# Substitutions in a minibinder against an HPt domain-containing protein

The target is an HPt domain-containing protein from Bacteroidota.

Target sequence: MVNKQAFTDTFQYFDKEVIIEIIDIFIDETPERLNGLEQNINEANFEKLRFNAHSLKGVVANFAAPAAVEKIKTLEKTAAELIETGGADFDKEIMLLNLATIKEMVYEMIEDLKVIKAES

Starting binder sequence: NNGLSKKEVVLKTMRNFFDFYAEFFEDEFLKAAKEFLEEVENAKSDDEVFDILEDFIDEYSYDYDEKLFRVMLKHIKESN

Structure prediction before any mutation:
């Protein structure tokens, strides 16, 4: 999931301790962010869903995972459309399936980052 | 740091970041990123570099991981 070379190139000027700290912040925060998205979908709170999807997209983008970013961007776009239409065509089960895919991608990123951390 | 000035570390790190991730950011953010790099290039002291970076972090904290960039800023300030 994570592009190891791109991640390494971006942070090559920082000590291993800094790289470990950045990775640990991601690992600690992203499960709670994913749970928040699930809650937003369950509550049909499309404004919070859009806000929190955009924020997660920004967090994930820092870690060189283009496939995960693209999936989160799609969720953000869907949330924006639901705001515009007042929830027309809202399919909660399909959105939860899309979120489950994002969760799988983010947990794969966590495992990739653990490998990078161990190799640092 | 590998003999690089603090300005050079900020420029190289942020250029690599923006160049690699450009397709994931909004056009308005990328415009701001370009202006940020020009401001840092023209800075006359390390303190100016840090002020420019801190202002960028404050303004665009929603569009990216603020915690990541504040960790980076802290370590650049504290490096020799």

All structures and outcomes here are computed predictions about the binding interface, not measurements.

## Trial 1

What happens when the starting binder receives F24E in a loop and M72A in helix 4?

The pair is expected to reduce affinity, so the start remains the parent, the design on which the next trial builds. Binder Phe24 rests against target Pro66 and Val69, and binder Met72 against target Phe11 and Phe14. The variant cannot be placed reliably, leaving its contacts unknown. Lost nonpolar packing is a plausible cause, but neither substitution can be blamed alone.

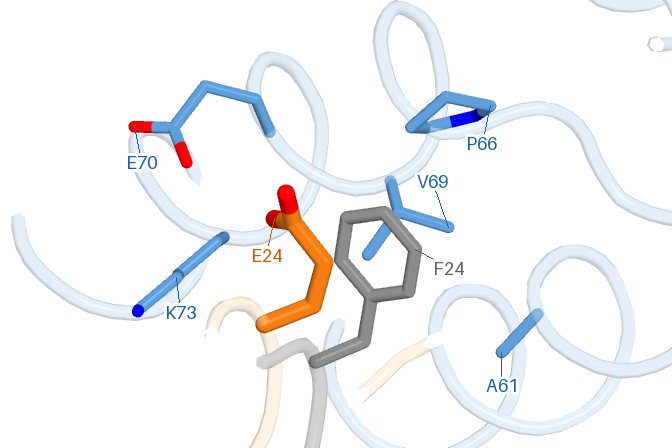
F24E, with the old side chain gray, the new one orange, and target Pro66, Val69, Glu70 and Lys73 blue. Each close-up shows one of several predicted models, with close polar atoms joined by dashes; the description keeps to bonds found in a majority of the models.

## Trial 2

How does M72L fare by itself?

It is expected to enhance affinity and is carried forward. Like methionine, leucine touches target Phe11 and Phe14, and its branched, less flexible side chain may suit those rings better. Elsewhere, binder Phe20 gains contact with target Pro66, and binder Val71 with target Ile22.

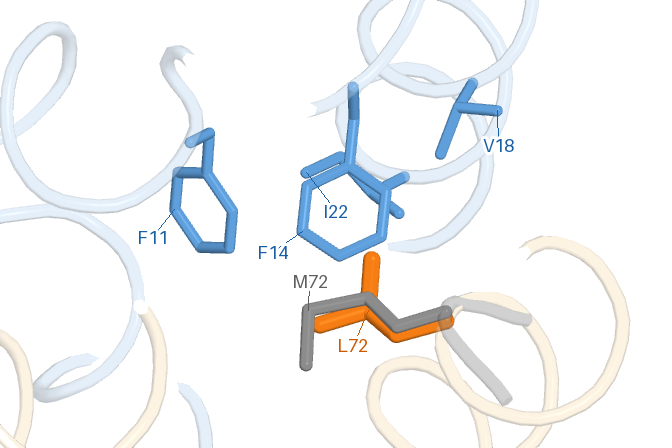
M72L beside target Phe11, Phe14, Val18 and Ile22.

## Trial 3

What does F17L do in helix 1?

Enhanced affinity is expected, and Leu17 joins the parent. Phenylalanine here touches target Asn62, while leucine meets both Asn62 and Thr10. Binder Val9, Asn16 and Phe24 also gain contacts, though others are lost. The smaller side chain may let the helix settle more comfortably.

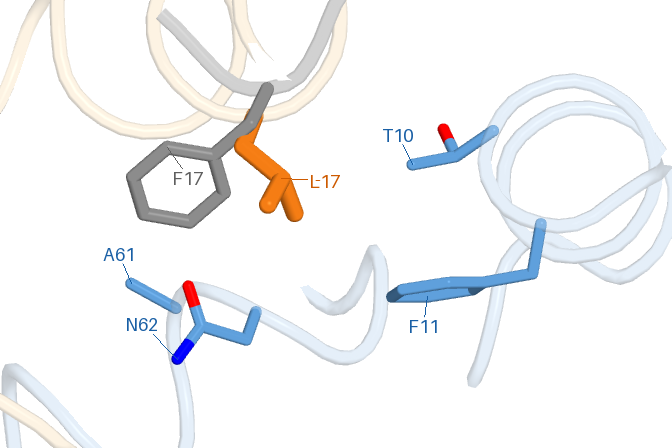
F17L near target Thr10, Phe11, Ala61 and Asn62.

## Trial 4

What follows from combining F20L in helix 1 with V71L in helix 4?

Together they are expected to enhance affinity, and both are kept. Binder Leu20 retains target Thr10, Asn62 and Ala64 but gives up Ala6 and Ala61. Binder Leu71 keeps target Glu21 and loses Ile22. These losses do not explain the result, although a new hydrogen bond from binder Asn16 to the backbone of target Asp9 may contribute.

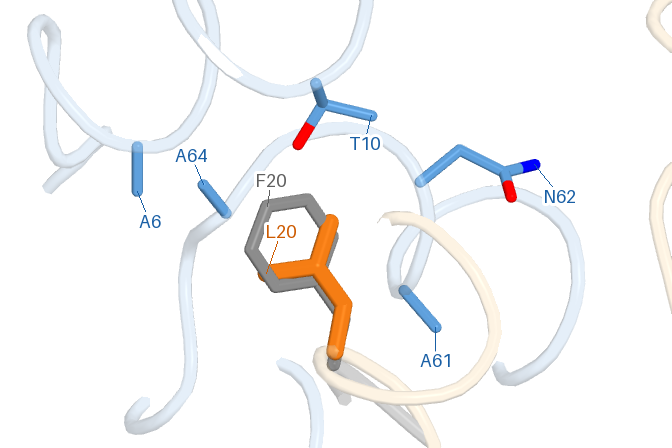
F20L among target Ala6, Thr10, Ala61, Asn62 and Ala64.

## Trial 5

How does the parent respond to N16K in helix 1, Y64I in a loop and the reversion L71V?

This combination is expected to enhance affinity greatly and becomes the parent. At binder position 16, lysine keeps contact with target Thr10 and replaces a hydrogen bond to the backbone of target Asp9 with a salt bridge to its side chain. Binder Val71 recovers target Ile22, while binder position 64 only grazes target Gly58 before and after. No one substitution can take the credit.

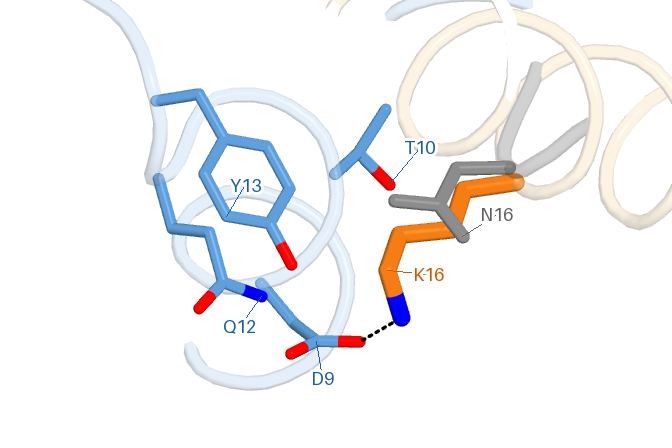
N16K beside target Asp9, Thr10, Gln12 and Tyr13.

## Trial 6

What is the effect of L17V in helix 1?

Expected affinity hardly moves, so the parent stays. Leucine touches target Thr10, Phe11 and Asn62, whereas the shorter valine reaches only Phe11. Binder Leu20 picks up the other two, perhaps compensating. Binder Lys16 loses its salt bridge.

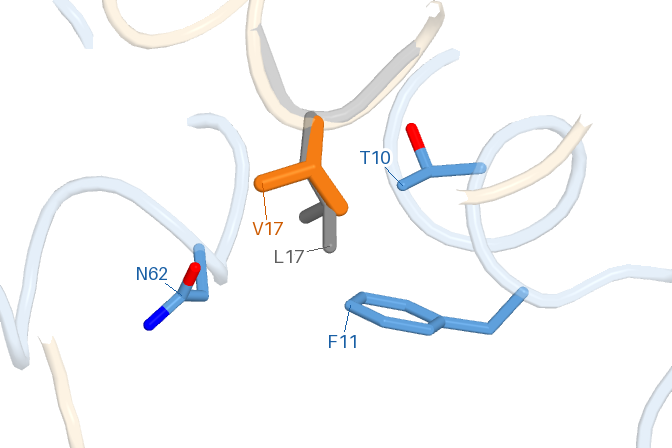
L17V with target Thr10, Phe11 and Asn62.

## Trial 7

What comes of L20A, one turn further along?

Affinity is expected to stay about the same, and Leu20 is retained. Leucine lies against target Ala64, while alanine merely brushes target Ala61. A large side chain seems unnecessary here.

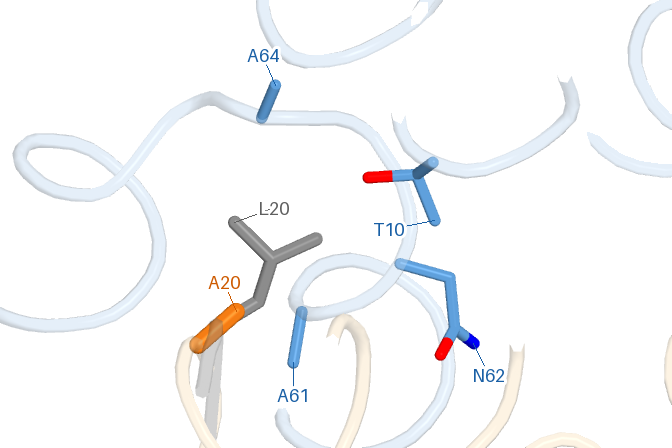
L20A near target Thr10, Ala61, Asn62 and Ala64.

## Trial 8

How does L68R in helix 4 compare with the parent?

It is expected to reduce affinity and is dropped. Leucine nestles among target Phe11, Ile22, Asn62 and Phe63. Arginine touches target Ile22, Ile25 and Phe63 and forms a salt bridge with Glu29, while binder Lys16 loses its own. The new ion pair probably cannot repay the cost of putting a charge in a largely nonpolar patch.

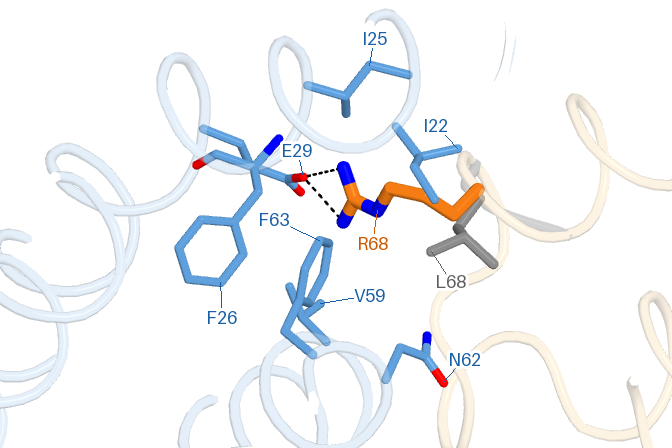
L68R among target Ile22, Ile25, Glu29, Asn62 and Phe63.

## Trial 9

What does the charge reversal K67D do in helix 4?

Little change in affinity is expected, and the parent stands. Lysine lies along target Ile25 and forms a salt bridge with target Glu29. Aspartate loses both and puts a negative charge near that glutamate. The contacts do not explain why this is tolerated.

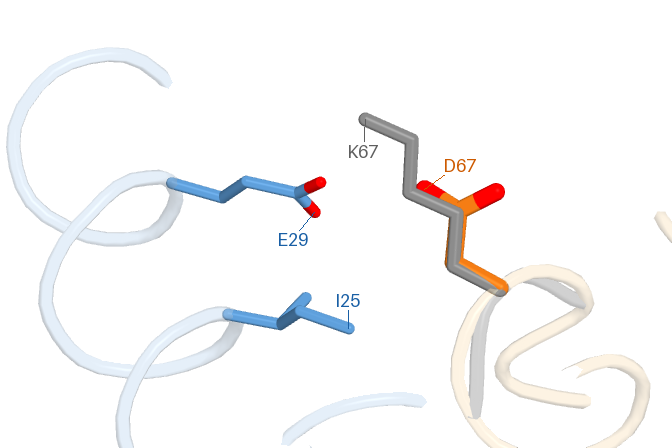
K67D beside target Ile25 and Glu29.

## Trial 10

How does V71H fare in the same helix?

It leaves expected affinity essentially unchanged and is not kept. Valine touches target Glu21 and Ile22, whereas histidine meets only Glu21 and hydrogen-bonds to it. That polar contact may offset the lost packing.

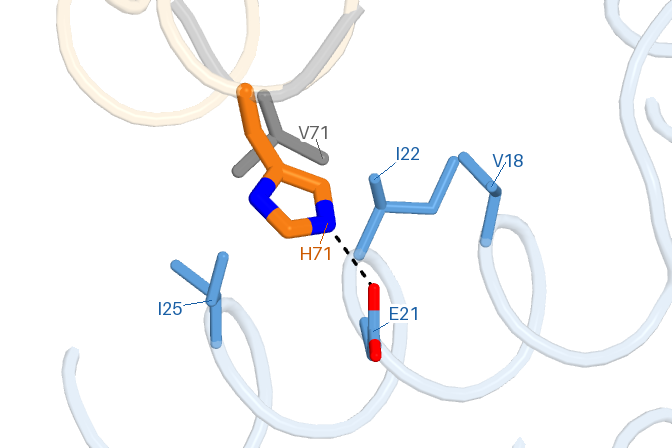
V71H with target Val18, Glu21, Ile22 and Ile25.

## Trial 11

What about K67H and V71N together?

Neither is carried forward, as the expected affinity is similar to the parent's. Binder His67 still touches target Ile25, with a hydrogen bond to target Glu29 replacing the salt bridge. Binder Asn71 loses target Ile22 but hydrogen-bonds to target Glu21. This acidic stretch appears to accept polar partners without rewarding them.

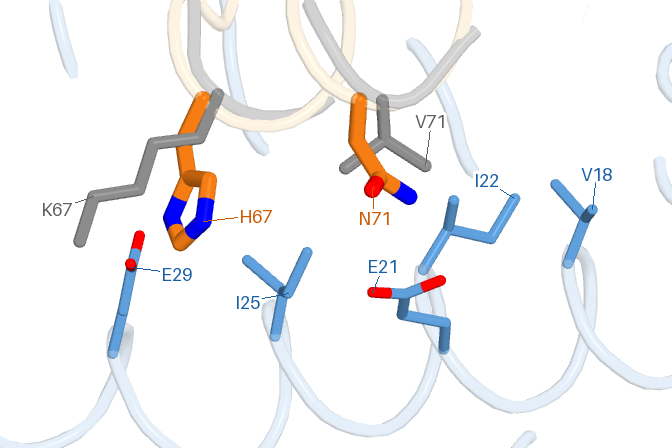
V71N and K67H near target Glu21, Ile22, Ile25 and Glu29.

## Trial 12

What happens when K12G removes a side chain from helix 1?

No appreciable shift in affinity is expected, and Lys12 stays. Lysine leans on target Tyr13, which glycine scarcely reaches, so that contact seems to contribute little.

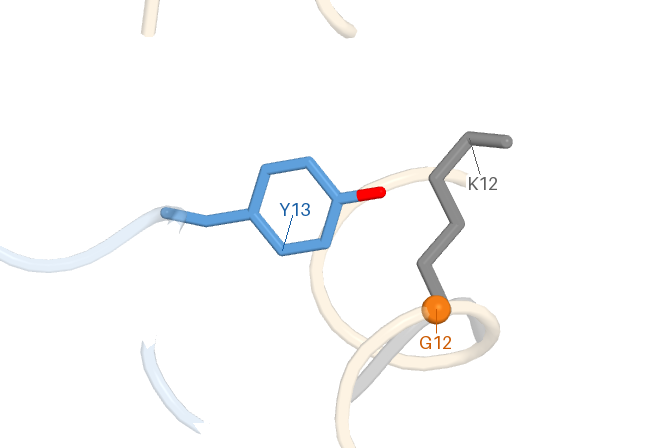
K12G beside target Tyr13.

## Trial 13

What results from L72W in helix 4?

Affinity is expected to hold steady, and the parent keeps leucine. Tryptophan retains target Phe14 but loses Phe11. Binder Leu68, Val71 and Ile76 also shed contacts while Leu20 gains, suggesting that the extra bulk rearranges packing without improving it.

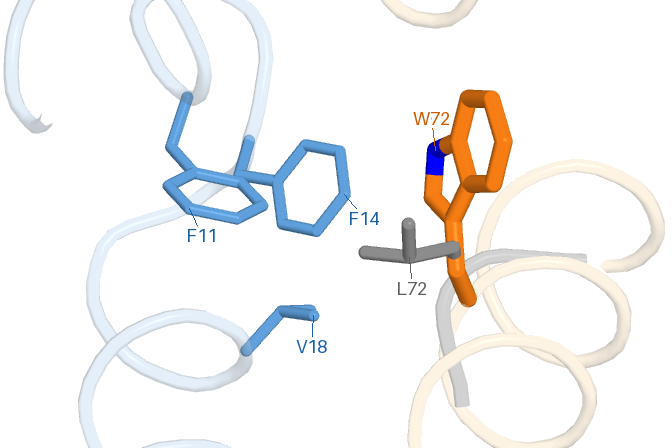
L72W with target Phe11, Phe14 and Val18.

## Trial 14

How does K16R in helix 1 affect the design?

The expected effect on affinity is negligible, so Lys16 remains. Arginine still touches target Asp9 and Thr10 but lacks lysine's salt bridge. That bridge also disappears without clear cost in trials 6, 10, 11 and 12, so it is unlikely to explain the large gain in trial 5 by itself.

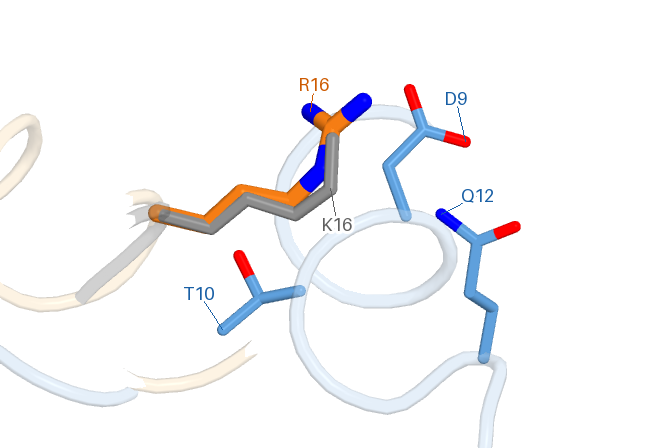
K16R near target Asp9, Thr10 and Gln12.

## Trial 15

What does the loop substitution E23A do?

It is expected to leave affinity much as it is and is set aside. Both residues hydrogen-bond to target Lys73 through the binder's backbone, which probably explains why the side chain matters little.

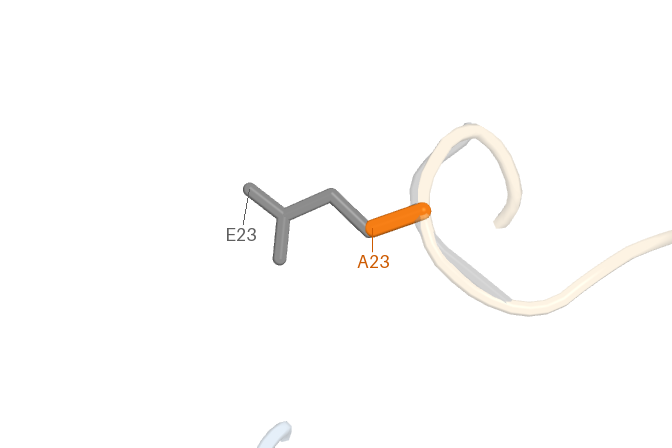
E23A, with no target residue close enough to be drawn.

## Trial 16

What is the result of L17K in helix 1 with K67M and L68M in helix 4?

The set is expected to reduce affinity sharply and is discarded. Binder Lys17 keeps leucine's neighbours, target Thr10, Phe11 and Asn62, adding hydrogen bonds to Thr10 and Asn62. Meanwhile, binder Tyr21 shifts from target Asn62 to Gly58. Binder Met67 keeps its packing but cannot form the salt bridge to target Glu29, and binder Met68 loses target Phe63.

Since position 67 tolerates other residues, a partly buried charge at 17 or a poorer fit at 68 is the likelier cause, though neither is isolated.

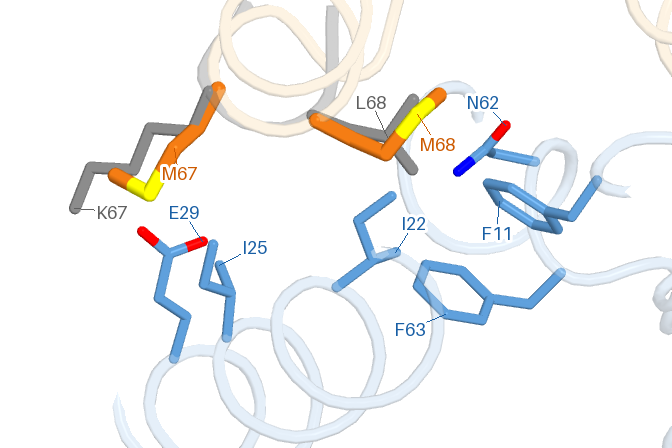
L68M and K67M among target Phe11, Ile22, Ile25, Glu29, Asn62 and Phe63.

## The best design

The design from trial 5 ranks highest, with predicted affinity far above that of the start. It carries N16K, F17L, F20L, Y64I and M72L.

Its sequence: NNGLSKKEVVLKTMRKLFDLYAEFFEDEFLKAAKEFLEEVENAKSDDEVFDILEDFIDEYSYDIDEKLFRVLLKHIKESN

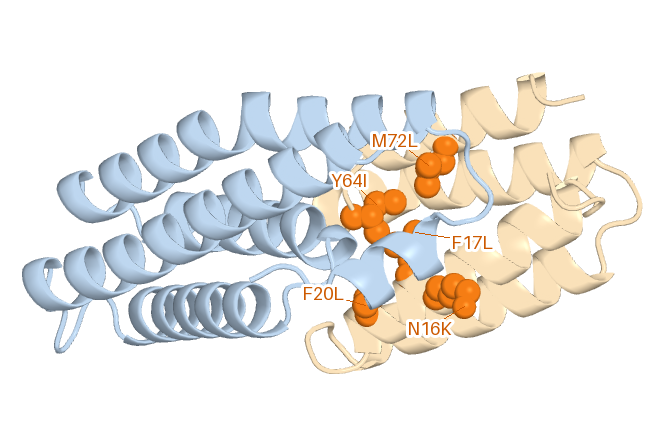
The whole final complex, with the target pale blue, the binder pale orange and side chains that differ from the start as orange spheres.

## What this target wants from a binder

The predictions favor medium-sized nonpolar side chains against the target surface formed by Phe11, Phe14, Ile22, Asn62 and Phe63. Leucines at binder positions 17, 68 and 72 supply them, although valine at 17 or tryptophan at 72 does about as well. The best design also keeps binder Phe24 against target Pro66 and Val69, and hydrogen bonds from binder Tyr21, Asp63 and His75 to target Asn62, His54 and Glu21, respectively. None of those four binder residues is tested alone.

Binder Lys16, Ile64 and Val71 are favored as a set. Binder positions 12, 16, 20, 23, 67 and 71 each tolerate the single substitutions tried, and individual salt bridges appear dispensable. The predictions argue against arginine at 68 and, less certainly because other substitutions accompany them, against charge at 17 or 24, methionine at 68 and alanine at 72.